# Reworking a nanobody against the phosphorelay protein LuxU

The target was LuxU from *Vibrio*, a protein that passes phosphoryl groups along the quorum-sensing relay. The binder was a nanobody. Every structure and every outcome below is a model's prediction; none was measured at the bench.

Target sequence, LuxU: MAESYLELTKLEQLKVQVGEAMFPTLLGLFKQELNEYREQLVGGDAEQIGRICHAIKGSAPSFGAKPLTQLATEMDLLFKSGRKEELQQQVPQLLEMLSNTEQGVNKLL
Starting binder sequence: QVQLVESGGGLVQAGGSLRLSCAASERSSGLNVVGWFRQAPGKEREFVAAINLVLDSTDYADSVKGRFTISRDNNKNTISLQMNSLKPEDTAVYYCAARRQIFGPLDVEDFEHWGQGTQVTVSS

The two are predicted to dock like this:
């Protein structure tokens, strides 16, 4: 279950890189980021959605969150192409992906 | 809402030094990366320096490496930018910026919160 939303190989590489003591702290901070993105997406306009997708695209790869990264990358392209209605239509899927990714993080904490 | 307030700007001769400070609300809940950007007249806002408060790491633009130092003050309420060996091309409005995101690029669009800016003018 966690493996479908988080690449465990990437997470092990991150743990080795930052050390066992820091790794749970980073996971907790990532979880906090995911929750805040979900909160900010509620009622957000296209500019806010685009900003969140850009942030996810920048941070999620370091935690191995491949499905989340892929969706955010697609949505970032929609925003940059001015396709705001299509961007808005993807928000429910992004909210679900953020939730599923957060659940994956919880299993590791 | 996070509030960032810069101070320390001013006029200085080439070769001189200035120290900028950025104060942030502590209740602003985990501002994890704090940076400085600058904007010269007619130019785009550009990255200067950043400190990652979680990883205790710093990053600098090539144009300021060896001359500028970003640091957290001992009281932990301010982030400072020590600017030494100033050049006329360092003349700009300097902005403090902050974000929660731990990883990611250090471009203008990657920062969520911004101060109002402080003018630095370096005369020849």

Residues are numbered sequentially along each chain, not by an antibody scheme.

The site lies on helices of the target. One part is a greasy strip, with Leu14, Val18, Met22, Leu26 and Leu29, that runs on into the more polar Gln32, Glu33, Glu36 and Tyr37. The other part comprises His54, Ala55, Lys57, Gly58, Ser59, Ser62 and Phe63.

In the starting model, binder CDR2 placed Val54 against target Leu29 and Leu55 against Leu26. CDR3 did most of the rest. Arg100 formed a salt bridge with target Glu36, and the Gln101 side chain hydrogen-bonded to the backbone of Ala55. Ile102 sat on Leu29, while its own backbone hydrogen-bonded to Glu33. Phe103 nestled among Leu26, Ser62 and Phe63. Glu109 lay against His54, and Asp110 hydrogen-bonded to that same histidine.

## 1. Ile102→Leu and Gly104→Ser

Ile102→Leu and Gly104→Ser in the binder were predicted to weaken binding to the target severely, so the starting design remained the running best. Ile102 had covered target Leu29, and Gly104 had lain close to Gly58 with little real contact. The mutant's interface was not modelled reliably, so its new contacts cannot be read. Serine adds a side chain where glycine had none, which may have crowded the loop against the target, but the two mutations were not separated.

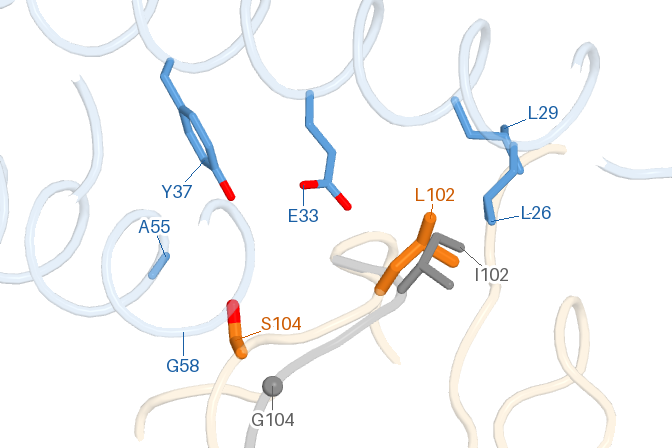
Close-up of Ile102→Leu and Gly104→Ser, with the old side chains gray, the new ones orange and target residues including Leu26, Leu29, Glu33 and Gly58 blue. Only one of the repeated predictions is pictured each time, with dashes for its possible hydrogen bonds; the text counts only contacts that most of the models share.

## 2. Arg100→Gln and Phe103→Lys

Arg100→Gln with Phe103→Lys: the predicted effect was strongly unfavorable for binding, and neither mutation was kept. Arg100 had paired with target Glu36, and Phe103 had filled the space by Leu26, Ser62 and Phe63. No trustworthy placement emerged for either replacement. A likely contributor is the charge of lysine, poorly suited to that greasy pocket, though the loss of arginine's charge came at the same time.

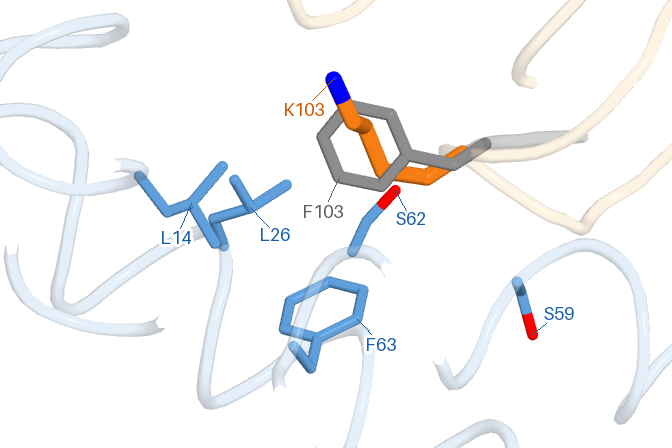
Close-up of Phe103→Lys beside target Leu14, Leu26, Ser59, Ser62 and Phe63.

## 3. Arg100→His, Gln101→Ala and Glu109→Asn

In the Arg100→His, Gln101→Ala, Glu109→Asn mutant, the modelled bond with the target was far weaker than in the running best, which stood unchanged. The mutations touched three contacts at once: the salt bridge to target Glu36, the Gln101 hydrogen bond to the backbone of Ala55, and the packing of Glu109 on His54. The model was unsure where the new side chains went. Alanine cannot make a side-chain hydrogen bond, which may have hurt, but the blame cannot be divided.

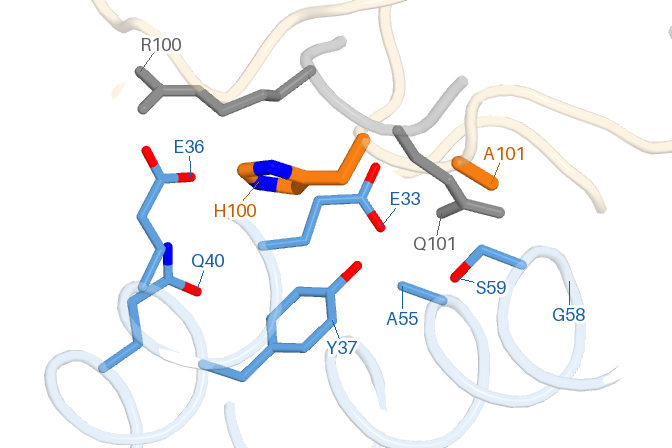
Close-up of Arg100→His and Gln101→Ala, with target residues including Glu33, Glu36, Tyr37, Ala55 and Ser59.

## 4. Ile102→Val and Asp110→Tyr

The Ile102→Val, Asp110→Tyr mutant should, by prediction, bind the target more tightly than the running best, and it took over that role with both mutations. Val102 moved from target Leu29 to Leu26 and gave up the backbone hydrogen bond to Glu33. Tyr110 exchanged aspartate's hydrogen bond to His54 for packing on His54 and Gly58. Nearby, Gln101 let go of Ala55 and hydrogen-bonded to Tyr37, Phe103 reached Leu14, and Pro105 settled on Gly58. Tyrosine's broad aromatic ring probably suited this surface, although valine's share is unknown.

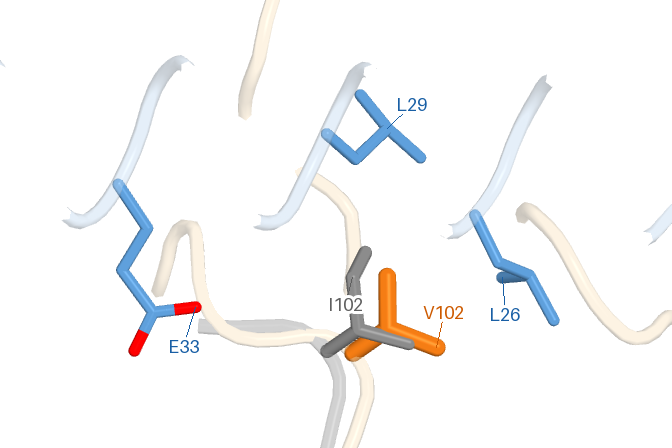
Close-up of Ile102→Val near target Leu26, Leu29 and Glu33.

## 5. Arg100→Ser and Phe103→Gln

What Arg100→Ser and Phe103→Gln did, basically, was reduce the predicted binding, and the running best held. Ser100 had no lasting contact in place of the salt bridge to target Glu36. Gln103 stayed by Ser62 and Phe63 but lost Leu14 and Leu26. Leu55 picked up Val18, and Gln101 shifted from Glu33 back to Ala55, without rescuing the mutant. Glutamine's polar end is probably a poor match for the two leucines, though the lost charge at 100 may have mattered too.

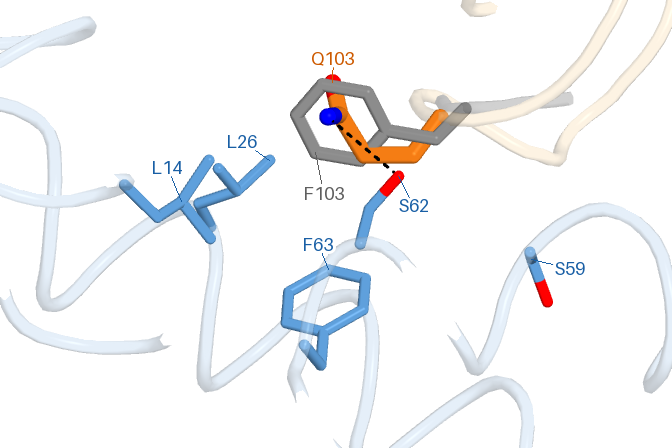
Close-up of Phe103→Gln beside target Leu14, Leu26, Ser59, Ser62 and Phe63.

## 6. Leu55→Phe, Phe103→Tyr and Glu109→Thr

Leu55→Phe, Phe103→Tyr and Glu109→Thr in the binder were predicted to weaken binding to the target, and all three were dropped. The contacts alone would not have suggested it. Phe55 packed on target Val18 and Leu26, where Leu55 had made only slight contact with Val18. Tyr103 kept all of phenylalanine's neighbors, and Thr109 added hydrogen bonds to His54 while still packing on it. The one listed loss was Val102's contact with Leu26. These contacts do not explain the result.

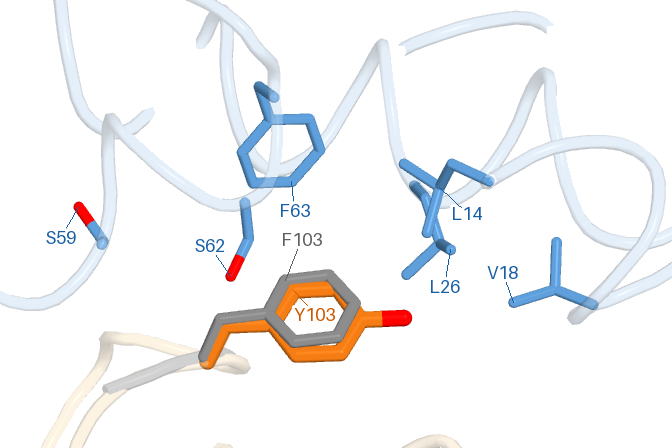
Close-up of Phe103→Tyr among target Leu14, Val18, Leu26, Ser59, Ser62 and Phe63.

## 7. Phe103→Asp, Gly104→Tyr and Glu109→Leu

Phe103→Asp, Gly104→Tyr and Glu109→Leu: the predicted effect was strongly unfavorable for binding, leaving the running best in place. Phe103 had been packed against target Leu14, Leu26, Ser62 and Phe63, with Gly104 skimming Gly58 and Glu109 on His54. The mutant's own contacts could not be modelled with confidence. A negative charge at 103 probably sits badly among those hydrophobic residues, but tyrosine at 104 and leucine at 109 could also have contributed.

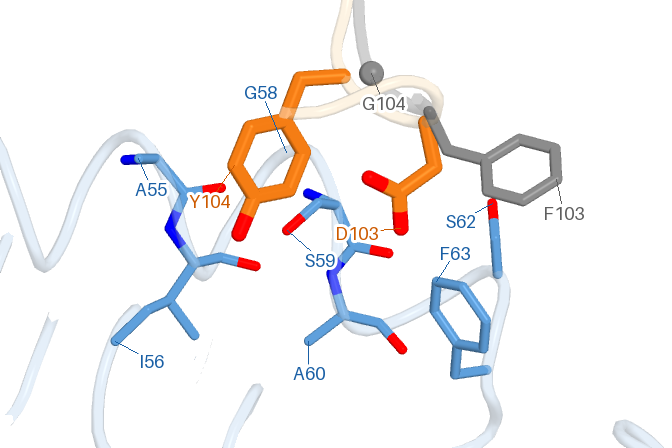
Close-up of Phe103→Asp and Gly104→Tyr, laid onto the earlier design's pose, near target residues including Ala55, Gly58, Ser62 and Phe63.

## 8. Arg100→Thr, Gln101→Asn and Tyr110→His

In the Arg100→Thr, Gln101→Asn, Tyr110→His mutant, the modelled bond with the target was far weaker than in the running best, and nothing was carried forward. Before the change, Arg100 paired with target Glu36, Gln101 hydrogen-bonded to Tyr37 while lying on Glu33 and Ser59, and Tyr110 covered His54 and Gly58. The replacements had no dependable modelled position. Asparagine is shorter than glutamine and may not have reached its partners, but three mutations together leave this open.

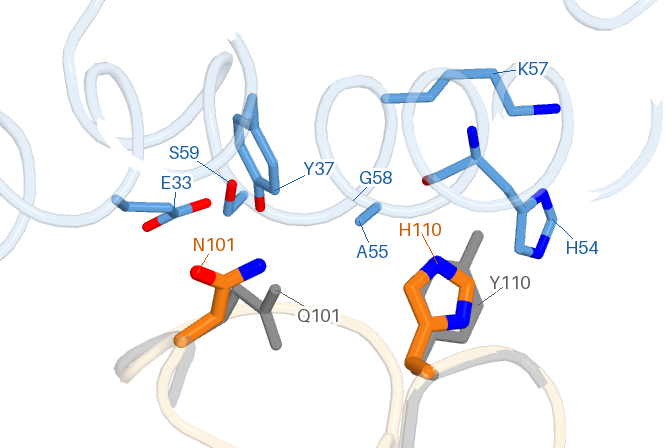
Close-up of Gln101→Asn and Tyr110→His, laid onto the earlier design's pose, near target residues including Glu33, Tyr37, His54 and Gly58.

## 9. Asn32→Tyr and Arg100→Lys

The Asn32→Tyr, Arg100→Lys mutant should, by prediction, bind the target more tightly than the running best, and both mutations were kept. In CDR1, Asn32 had only grazed target Leu29; Tyr32 packed on it. Lys100 gave up the salt bridge and merely brushed Glu36, and Val102 lost Leu26. The gain may have come from tyrosine's larger aromatic surface over the leucine, though no mutant tested it apart from Lys100.

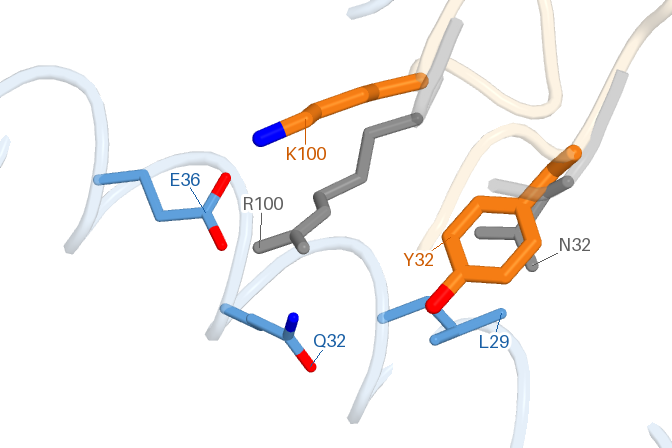
Close-up of Asn32→Tyr and Arg100→Lys near target Leu29, Gln32 and Glu36.

## 10. Gln101→Trp and Glu112→Met

What Gln101→Trp and Glu112→Met did, basically, was reduce the predicted binding, and by a large margin; the running best was retained. Trp101 still packed on target Glu33 and Ser59 and added Ala55, but the hydrogen bond to Tyr37 was gone. Val102 regained Leu26. Residue 112 had no steady target contact before or after. The lost hydrogen bond is a plausible cause, with tryptophan's bulk perhaps adding to it.

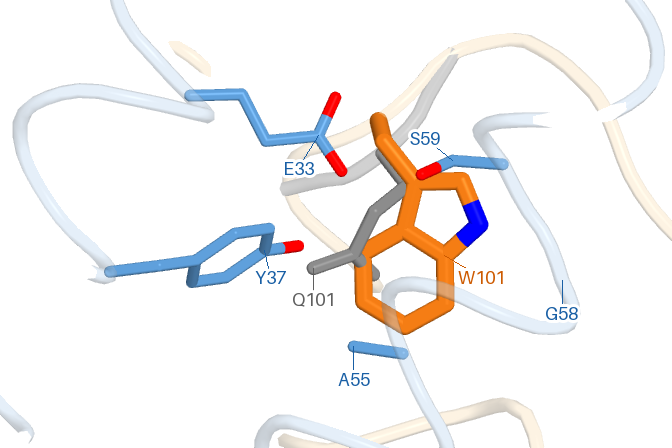
Close-up of Gln101→Trp near target Glu33, Tyr37, Ala55, Gly58 and Ser59.

## 11. Phe103→Asp and Gly104→Phe

Phe103→Asp and Gly104→Phe in the binder were predicted to weaken binding to the target severely, and both were discarded. Phe103 had held its place among target Leu14, Leu26, Ser62 and Phe63, with Gly104 lightly against Gly58. No reliable arrangement was found for the mutant loop. Aspartate's charge again seems ill-matched to the greasy pocket, but the bulky residue at 104 prevents a clean verdict.

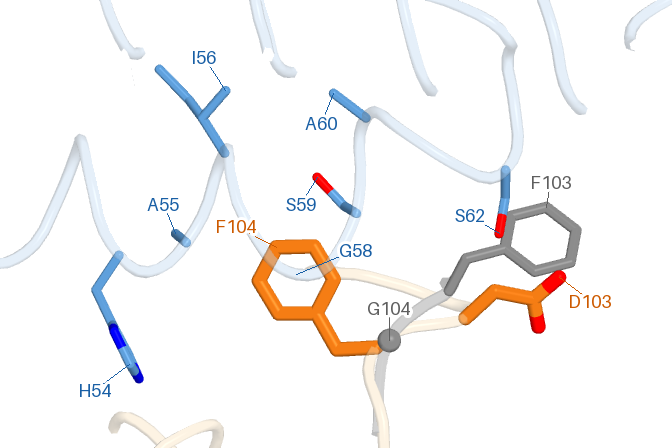
Close-up of Phe103→Asp and Gly104→Phe, laid onto the earlier design's pose, near target residues including His54, Gly58, Ser59 and Ser62.

## 12. Ser28→Thr, Phe103→Leu and Glu112→Asp

Ser28→Thr, Phe103→Leu and Glu112→Asp: the predicted effect was favorable for binding, and all three mutations entered the running best. Leu103 kept target Leu14, Ser62 and Phe63 but released Leu26. Val102 then packed on Leu26 and Leu29, and Leu55 added Met22. Residues 28 and 112 had no steady target contact in either version. Leucine is hydrophobic yet smaller than phenylalanine, which may have let its neighbors settle closer, but the mutations were not tested singly.

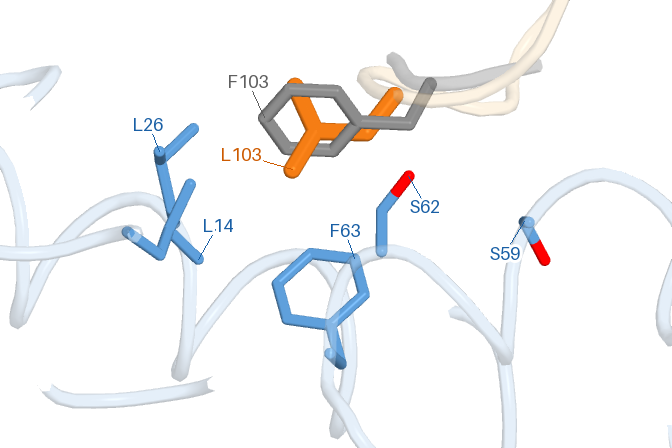
Close-up of Phe103→Leu beside target Leu14, Leu26, Ser59, Ser62 and Phe63.

## 13. Val102→Ile and Gly104→Phe

In the Val102→Ile, Gly104→Phe mutant, the modelled bond with the target was far weaker than in the running best, which was left as it stood. Val102 had packed on target Leu26 and Leu29, and Gly104 had made light contact with Gly58, Ser59 and Ser62. The mutant's placement was too uncertain to interpret. Phenylalanine's bulk probably fit poorly so close to the target, though the return to isoleucine at 102 may have played a part.

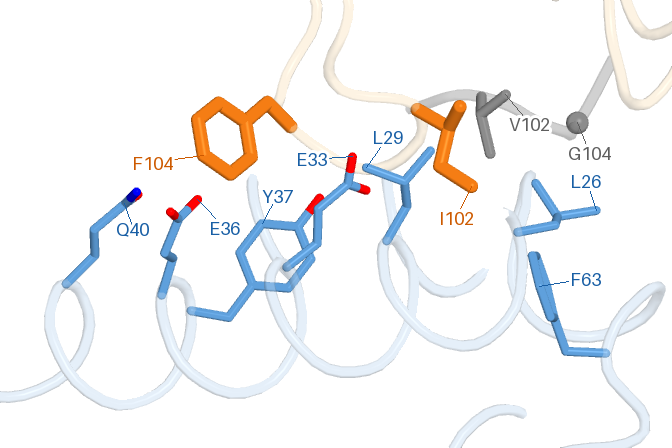
Close-up of Val102→Ile and Gly104→Phe, with target residues including Leu26, Leu29, Glu33, Tyr37 and Phe63.

## 14. Gln101→Gly and Leu103→Phe

The Gln101→Gly, Leu103→Phe mutant should, by prediction, bind the target much less tightly than the running best, so neither mutation was adopted. Gly101 only grazed target Glu33, losing Ser59 and the hydrogen bond to Tyr37. Phe103 kept leucine's contacts and recovered Leu26, while Leu55 lost Met22. Since glycine has no side chain to replace glutamine's contacts, position 101 is the likelier source of the loss, though not a proven one.

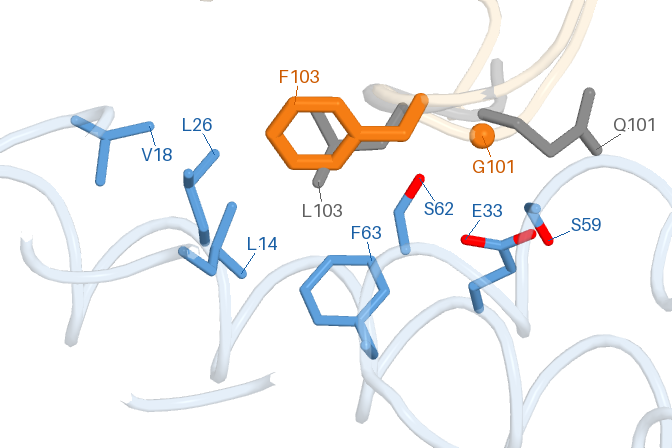
Close-up of Gln101→Gly and Leu103→Phe, with target residues including Leu14, Leu26, Glu33, Ser62 and Phe63.

## 15. Val102→Asn and Leu103→Val

What Val102→Asn and Leu103→Val did, basically, was reduce the predicted binding, again by a large margin, and the running best did not change. Asn102 still lay on target Leu26 and Leu29. Val103 held Phe63 and gained Leu26 but lost Leu14 and Ser62. Gln101 even added hydrogen bonds to Ser59 and the backbone of Ala55. Asparagine's polarity is probably unwelcome against two leucines, but valine's smaller reach at 103 cannot be excluded.

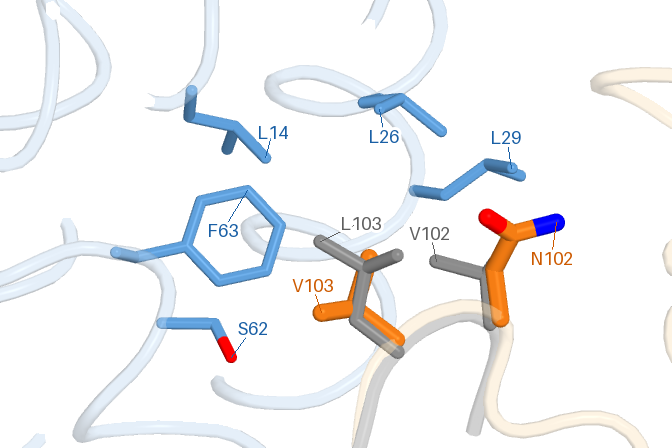
Close-up of Val102→Asn and Leu103→Val near target Leu14, Leu26, Leu29, Ser62 and Phe63.

## 16. Val54→Met and Tyr110→Asn

Val54→Met and Tyr110→Asn in the binder were predicted to weaken binding to the target severely, and both were rejected. Met54 left target Leu29 for Met22 and Thr25, and Leu55 lost Met22 and Leu26. Asn110 only skimmed His54 and Gly58, which Tyr110 had covered, and Gln101 came away from Glu33. Asparagine lacks tyrosine's aromatic ring, which may account for part of the loss; the shift in CDR2 may account for the rest.

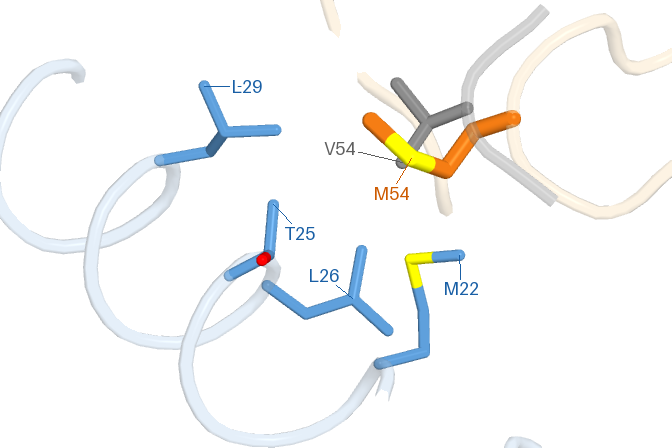
Close-up of Val54→Met near target Met22, Thr25, Leu26 and Leu29.

## The final design

The overall best was the mutant from section 12. Relative to the start it carried Ser28→Thr, Asn32→Tyr, Arg100→Lys, Ile102→Val, Phe103→Leu, Asp110→Tyr and Glu112→Asp. It was predicted to bind far better than the starting design, through a confidently modelled interface.

Final binder sequence: QVQLVESGGGLVQAGGSLRLSCAASERTSGLYVVGWFRQAPGKEREFVAAINLVLDSTDYADSVKGRFTISRDNNKNTISLQMNSLKPEDTAVYYCAARKQVLGPLDVEYFDHWGQGTQVTVSS

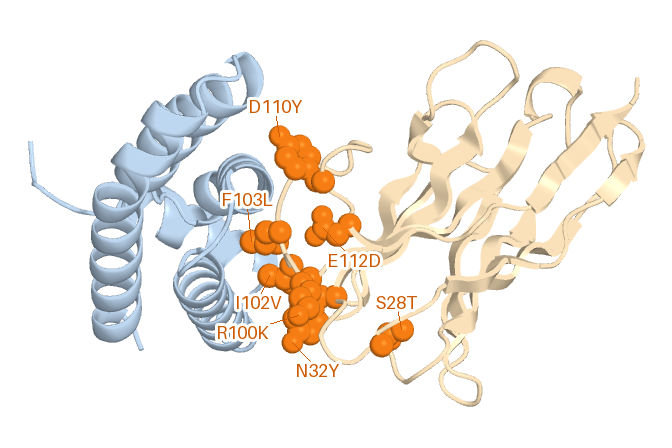
The whole final complex, with the target pale blue, the binder pale orange and the side chains that differ from the start shown as orange spheres.

## What this target wants from a binder

The predictions favor a hydrophobic core built on the target's leucine strip. Binder Val54, Leu55 and Val102 cover it, joined by Tyr32 on Leu29. Valine served well at 102, while asparagine appeared only in a losing mutant. Position 103 wants a hydrophobic side chain for the pocket around Leu14, Ser62 and Phe63. Leucine is the favored choice; lysine, glutamine and aspartate all came with losses, and so did valine, in company with other mutations.

Gln101 deserves protection. Alanine, asparagine, tryptophan and glycine there all accompanied large predicted losses, and glutamine's hydrogen bond to target Tyr37 is a reasonable explanation. Tyrosine is favored at 110, against His54 and Gly58. Glu109, also on His54, is best left alone, because every mutant that changed it lost ground, though always alongside other mutations.

At 100, a positive charge near Glu36 looks sensible. Lysine was accepted without a firm salt bridge, whereas the glutamine, histidine, serine and threonine mutants all fared worse. Gly104 is best kept small, since serine, tyrosine and phenylalanine appeared only in losing mutants, never alone. Positions 28 and 112 made no steady contact, so their accepted mutations teach little about the interface.

Above all, the predictions warn against counting contacts: several mutants kept or gained them and still ranked lower.